# Nanobody design against citrate lyase acyl carrier protein

The target is citrate lyase acyl carrier protein from Spirochaetota.

Target sequence: MNIVHEASSGTNESGDARITVSPNPSGGLSLELRGPSVARYGDDIRAAALSTLGSLGVTDATVSITEKGALDATIRARLAAACGRAADVGVTPWEAFK

Starting nanobody, numbered sequentially along its chain: QVQLVESGGGLVQAGGSLRLSCAVSGRASAYAAMGWFRQAPGKEREFVAGIFSVGGKTYVADSAKGRFTISRDNAKNSVYLQMDSLKPEDTALYYCAAAKNYRRNGVPDPSSYDYWGQGTQVTVSS

Backbone model:
């Protein structure tokens, strides 16, 4: 999956994450993570994000995650949606279409 | 914050094998790249092998190609370096390193890595 423009998913509300995906001009993966859960669960959130990118075949992207108590499942869903939009895919290309 | 602890070093005769382990205090799968570097006395730290989180692609330095294999076990939060056909020139302090993010061409560059272990000594005798 090729990221061709910036796109976002999610909100800044409690229990959610705002995720923005854009092309990475340097190549490779750049993942920025912010939110109240980062100090304790930052590694779990990064692992969930990297796993989702792997399932989608996204090897080159800039990803910004701002979460407010989001669960791993929410992170995965928002990231998959943002990636689908950023690659101009008409549906979310996770579990249902693997 | 994250700690990387290398083990498995030691004294081995030329032609022998060792397996190095790098234990990650957090989740190894949280890092976009993990790598092994080595430093012999009087030399600069050099890249040995690296592995990407996404796709699992590996890179091995020309000096180690065909002899060393890097792998990762996310369930055990560990990265391994299998070293076969060891030569006296492989004698060095071996470091595990982790990167939160990676540039496509930055894997062999030590400045691409955010966290470093203390190292484990490998000594290969004739």
């Amino acid at each position: 999956m090729n990221i061709v423009h910036e796109a976002s998913s999610g909100t800044n509300e409690s229990g959610d994450a705002r995720i923005t995906v854009s092309p990475n001009p340097s190549g490779g993966l750049s993942l920025e993570l912010r939110g109240p859960s980062v100090a304790r669960y930052g590694d779990d959130i990064r692992a969930a994000a990297l796993s989702t990118l792997g399932s989608l075949g996204v090897t080159d992207a800039t990803v910004s995650i701002t979460e407010k108590g989001a669960l791993d499942a929410t992170i995965r869903a928002r990231l998959a949606a943002a990636c689908g939009r950023a690659a101009d895919v008409g549906v979310t290309p996770w579990e249902a279409f693997k | 914050q994250v700690q990387l602890v290398e083990s498995g070093g030691g004294l081995v005769q030329a032609g022998g094998s060792l397996r190095l382990s790098c234990a990650v205090s957090g989740r190894a799968s949280a890092y976009a790249a993990m790598g092994w570097f080595r430093q012999a006395p009087g030399k600069e730290r050099e890249f040995v092998a690296g592995i990407f989180s996404v796709g699992g692609k590996t890179y091995v330095a020309d000096s180690a190609k065909g002899r060393f294999t890097i792998s990762r076990d996310n369930a055990k939060n560990s990265v391994y370096l299998q070293m076969d056909s060891l030569k006296p020139e492989d004698t060095a302090l071996y470091y595990c390193a982790a990167a939160k993010n990676y540039r496509r061409n930055g894997v062999p560059d030590p400045s691409s890595y955010d966290y470093w272990g203390q190292g484990t000594q490998v000594t290969v005798s004739s």

All structures and binding effects here are computed predictions, and experiments might disagree.

## CDR3 and the target's S26–L31 stretch

What happens when the nanobody takes Y31L, K100L and R104Y together? The design is predicted to be a much weaker binder than the start. Binder residue 104 trades a salt bridge with target D60 for light contact with S26 and G27, and residue 100 loses its backbone hydrogen bond to target R46. Residue 31 still grazes target L50. The pose shifts, costing binder A30 its bond to R46 as well, and no single mutation can be blamed.

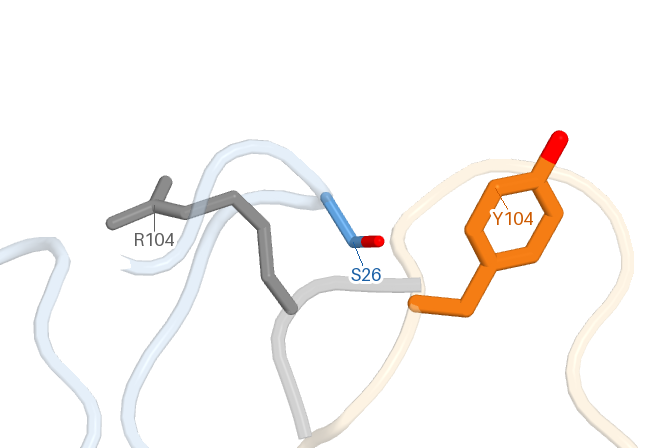
R104Y near target S26, with the old binder laid onto the new pose (old side chain gray, new one orange, target blue). Only one of the repeated predictions is pictured each time, with dashes for its possible hydrogen bonds; some don't hold up in repeat predictions, and the text doesn't count them.

What about K100L with Y102A and R103P? This combination is predicted to strengthen binding and becomes the best design so far. Binder L100 keeps both the contact and the backbone hydrogen bond with target R46. A102 gives up the tyrosine's packing and its bond to target T59, but retains the backbone pairing with L29. P103 brushes target G27 and G28, where arginine lay against S26. The backbone bonds may matter more here than the long side chains, though the mutations share the credit.

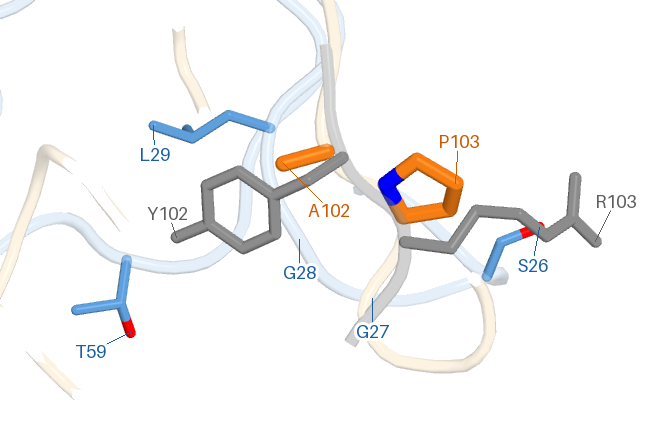
Y102A and R103P beside target S26, G27, G28, L29 and T59.

## CDR1 and the target's helix

How does the new design respond to R27L, Y31H and S53K? It ranks far lower, and its position on the target becomes uncertain. Before the change, binder R27 forms a salt bridge with target D44, while Y31 and S53 only skim the helix around L50. Leucine cannot pair with an acid, which is one plausible cause among the three changes.

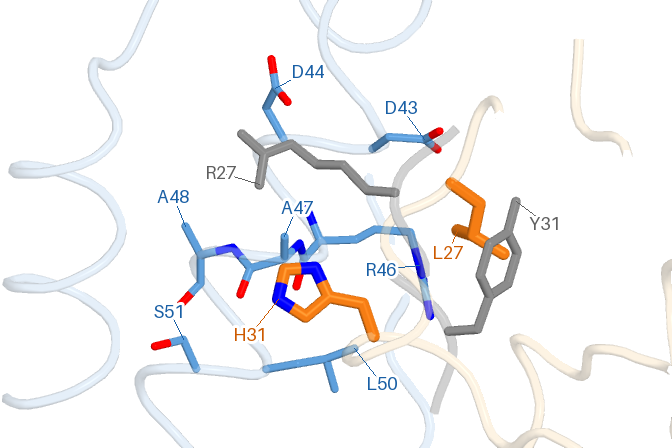
R27L and Y31H overlaid on the earlier pose, near target D43, D44, A47 and L50.

Is there room for A30W and A102M? The pair is predicted to be very harmful, with no reliable binding pose. Both binder alanines lie close enough for backbone hydrogen bonds, A30 to target R46 and A102 to target L29. Larger side chains could disturb either close approach.

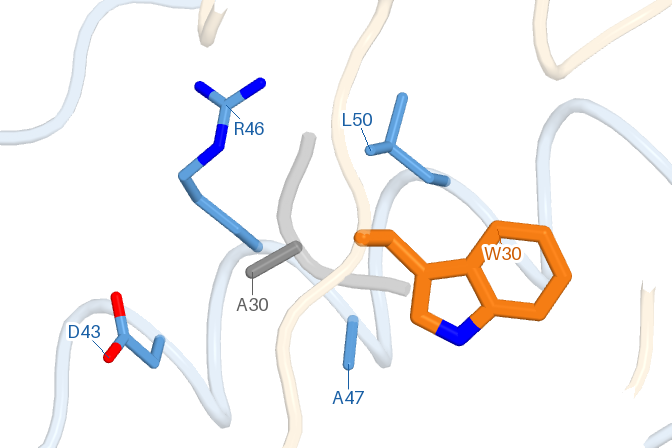
A30W next to target D43, R46, A47 and L50.

What does S29N do alone? It is predicted to be harmless but brings no clear gain, so it is not kept. Serine and asparagine both make only glancing contact with target A47 and L50, suggesting that this binder position contributes little.

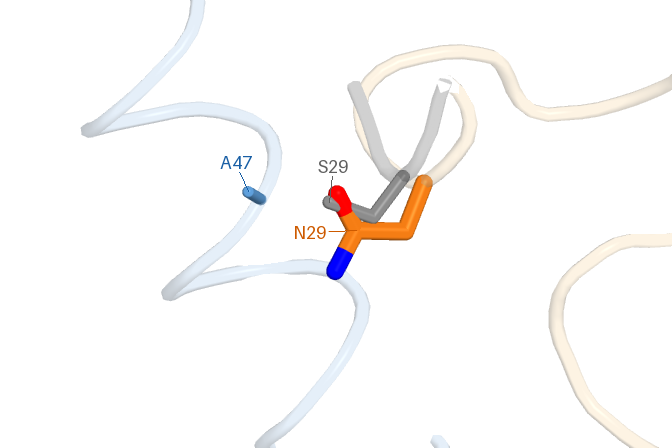
S29N beside target A47.

How do A30N and N101I fare? The design is a far poorer predicted binder and cannot be placed with confidence. Binder N101 normally rests against target S30 and hydrogen-bonds to the backbone of target L31, which an isoleucine side chain cannot do. Asparagine at binder position 30 also adds bulk beside target D43, so either mutation could be responsible.

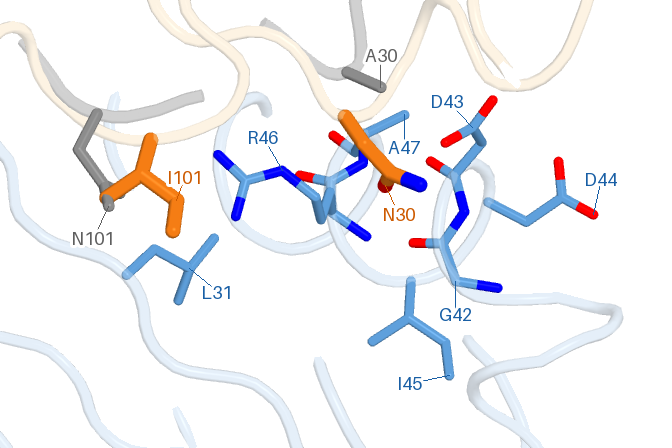
N101I and A30N overlaid on the earlier pose, near target L31, D43 and R46.

And A30D by itself? It is predicted to weaken binding sharply, leaving no dependable pose. The binder's alanine sits against target D43, so aspartate would bring one negative charge up to another. Repulsion, crowding or both probably outweigh any attraction to nearby R46.

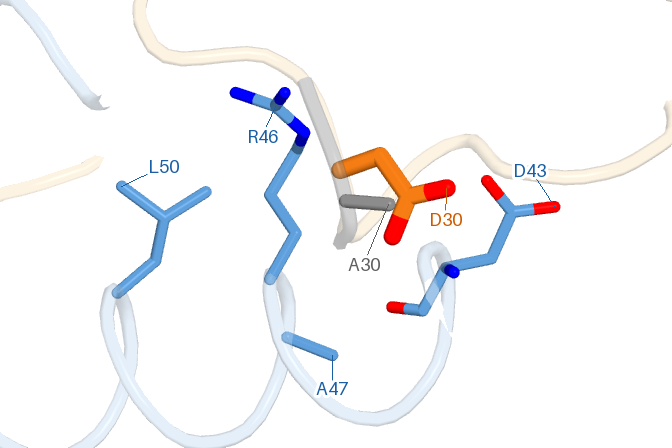
A30D among target D43, R46, A47 and L50.

## Around target S26 and L50

What comes of pairing R104P with D109R? The result is expected to be a stronger binder, and both mutations carry forward. Binder P104 only brushes target S26, giving up arginine's salt bridge with D60 and backbone bond with G27. Residue 109 has no lasting target contact before or after.

Elsewhere, binder F52 settles against target G27 and G28, and N101 gains a hydrogen bond to target R46. Proline may shape CDR3 in a way that favors these contacts, but its effect cannot be separated from that of D109R.

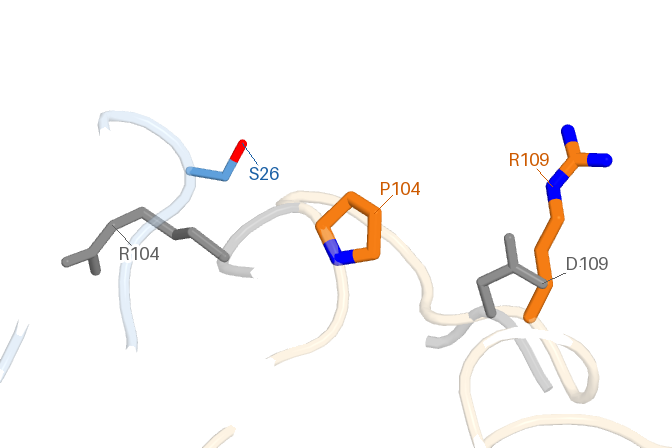
R104P near target S26, with the old binder laid onto the new pose.

What does Y31L do on its own in this background? It is predicted to be helpful and joins the best design so far. The binder's tyrosine grazes target D43 and L50, whereas leucine grazes only L50. Binder A30 now nestles against target R46 and N105 gains a backbone hydrogen bond to S26, although some packing by R27 and N105 is lost.

The smaller side chain may let its neighbors seat better. Y31L was also in the first design, a reminder that a group's result need not apply to each member.

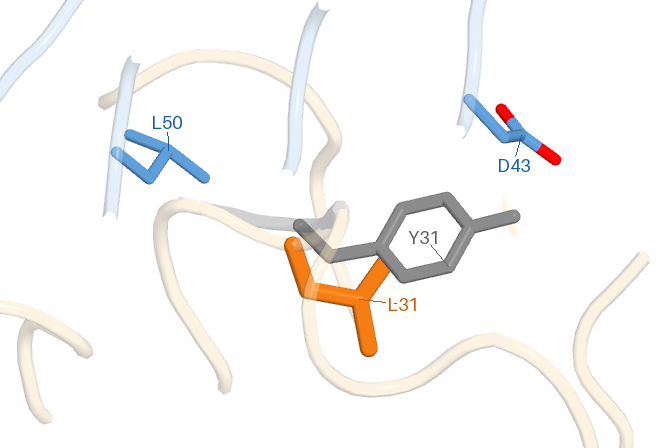
Y31L beside target D43 and L50.

## The contacts around target D44 and R46

Can R27K and N101M stand in for the current residues? The design ranks far lower and has no trustworthy pose. Lysine keeps the charge of binder R27 but may not reproduce its geometry against target D43 and D44. Methionine lacks the amide with which binder N101 bonds to target R46 and the backbone of target L31. Either loss could matter.

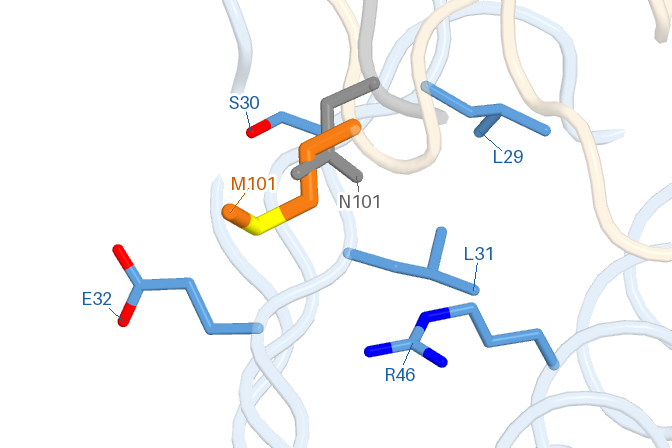
N101M near target L29, S30, L31, E32 and R46.

What follows from R27H, A30W and N105P? Together they are predicted to weaken binding greatly. Binder H27 makes no steady contact, so the salt bridge to target D44 disappears. P105 touches target S26 but loses asparagine's hydrogen bonds to it. W30 keeps the backbone bond to target R46 and adds contact with A47, so tryptophan can be accommodated in this model, and the lost polar contacts may be the larger problem.

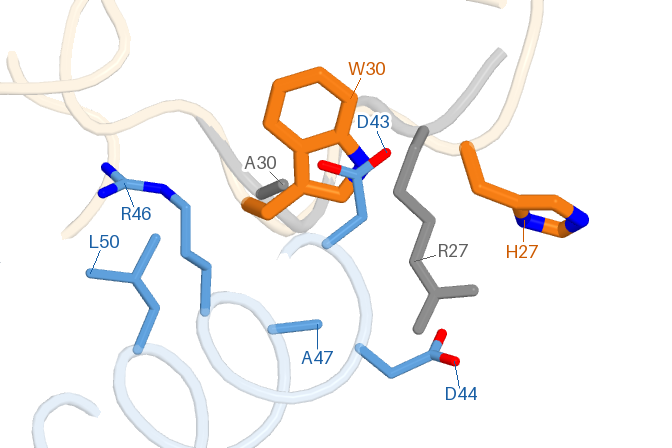
A30W and R27H alongside target D43, D44, R46, A47 and L50.

How about G55S with L100Y? This is expected to be a much weaker binder, with its placement unresolved. Binder G55 lightly touches target T59, and L100 lies against target R46 while bonding to it through the backbone. A rigid aromatic ring might fit poorly there, or CDR2 might need glycine's flexibility.

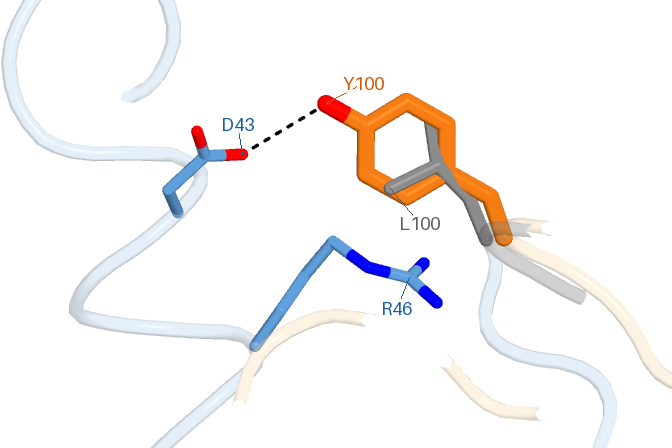
L100Y next to target D43 and R46.

Where do A30G, V54I and N101D leave the design? They are predicted to be very harmful, and no convincing pose emerges. Glycine removes the binder methyl group beside target D43 and R46, while isoleucine enlarges a side chain already against target L29 and T59. Aspartate resembles N101 in shape, but its side chain cannot donate a hydrogen bond. Their individual effects remain unknown.

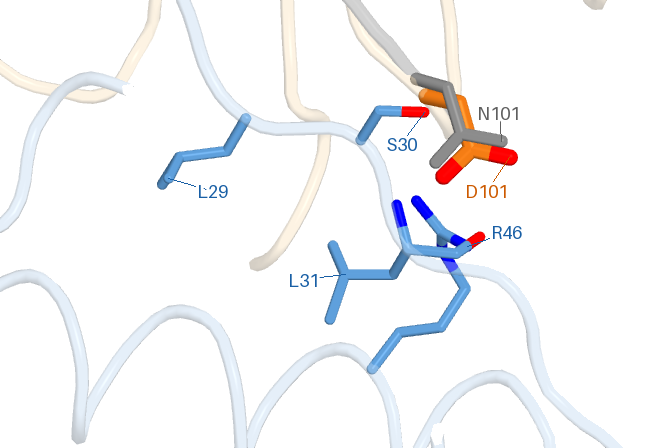
N101D overlaid on the earlier pose, near target L29, S30, L31 and R46.

## Beside target L29 and D43

What is the effect of A102W alone? It gives a far poorer predicted binder with no settled pose. Binder A102 fits against target G28 and L29 and pairs with the L29 backbone. Tyrosine made that pairing in the starting design, so large residues are not ruled out altogether, but tryptophan's wider ring system probably does not fit the present arrangement.

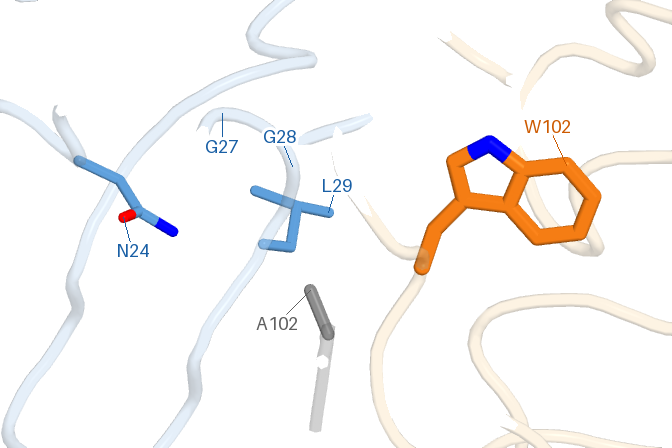
A102W near target N24, G27, G28 and L29.

Does it matter if L100K restores the original lysine? Predicted binding is about the same, and leucine stays. Binder K100 keeps the packing and backbone bond with target R46 and adds a salt bridge to D43. It also brings a positive charge close to R46, so attraction and repulsion may roughly cancel.

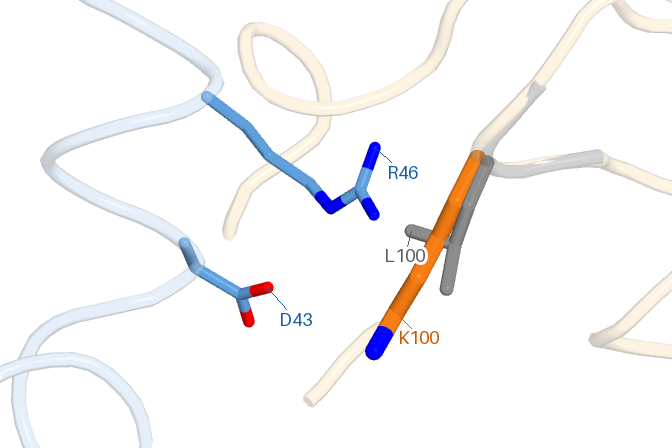
L100K beside target D43 and R46.

What does V54E do in CDR2? It is predicted to weaken binding severely, and the nanobody can no longer be placed reliably. Binder V54 rests against target L29 and T59. Glutamate would put a longer, charged side chain on this largely nonpolar patch, where shedding its water is probably costly.

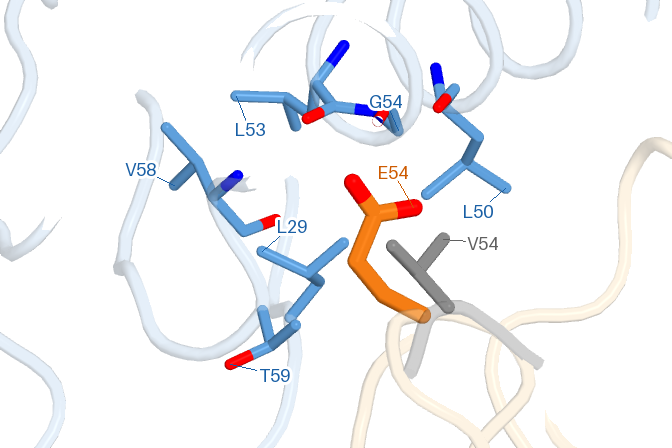
V54E overlaid on the earlier pose, near target L29, L50, L53 and T59.

## The interface as a whole

The best design overall carries Y31L, K100L, Y102A, R103P, R104P and D109R. It ranks far higher than the start, and its predicted interface is confident.

Final sequence: QVQLVESGGGLVQAGGSLRLSCAVSGRASALAAMGWFRQAPGKEREFVAGIFSVGGKTYVADSAKGRFTISRDNAKNSVYLQMDSLKPEDTALYYCAAALNAPPNGVPRPSSYDYWGQGTQVTVSS

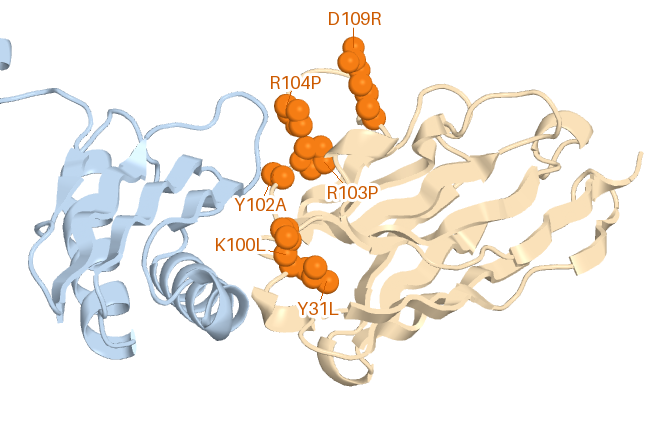
The final complex, with the target pale blue, the binder pale orange and the side chains changed from the start as orange spheres.

Along the target's helix, the predictions favor arginine at binder position 27 to pair with D44, and alanine at 30 to sit close to D43 and R46. Leucine is preferred over tyrosine at binder position 31. Position 100 accepts leucine or lysine, both of which keep the backbone bond to target R46.

Along the target's strand and loop, they favor asparagine at binder position 101 to bond with target L31 and R46, and alanine at 102 for backbone pairing with L29. Nonpolar F52 and V54 of the binder cover target G27–L29 and T59, while binder N105 hydrogen-bonds to S26. Prolines suit binder positions 103 and 104, and the salt bridge to target D60 appears dispensable. The support for R27, N101, N105 and the prolines comes only from combined mutations.

The clearest things to avoid are aspartate at binder position 30, glutamate at 54 and tryptophan at 102, each predicted to be very harmful on its own. Overall, the predictions favor a close fit that preserves the hydrogen bonds to target R46, L29 and L31.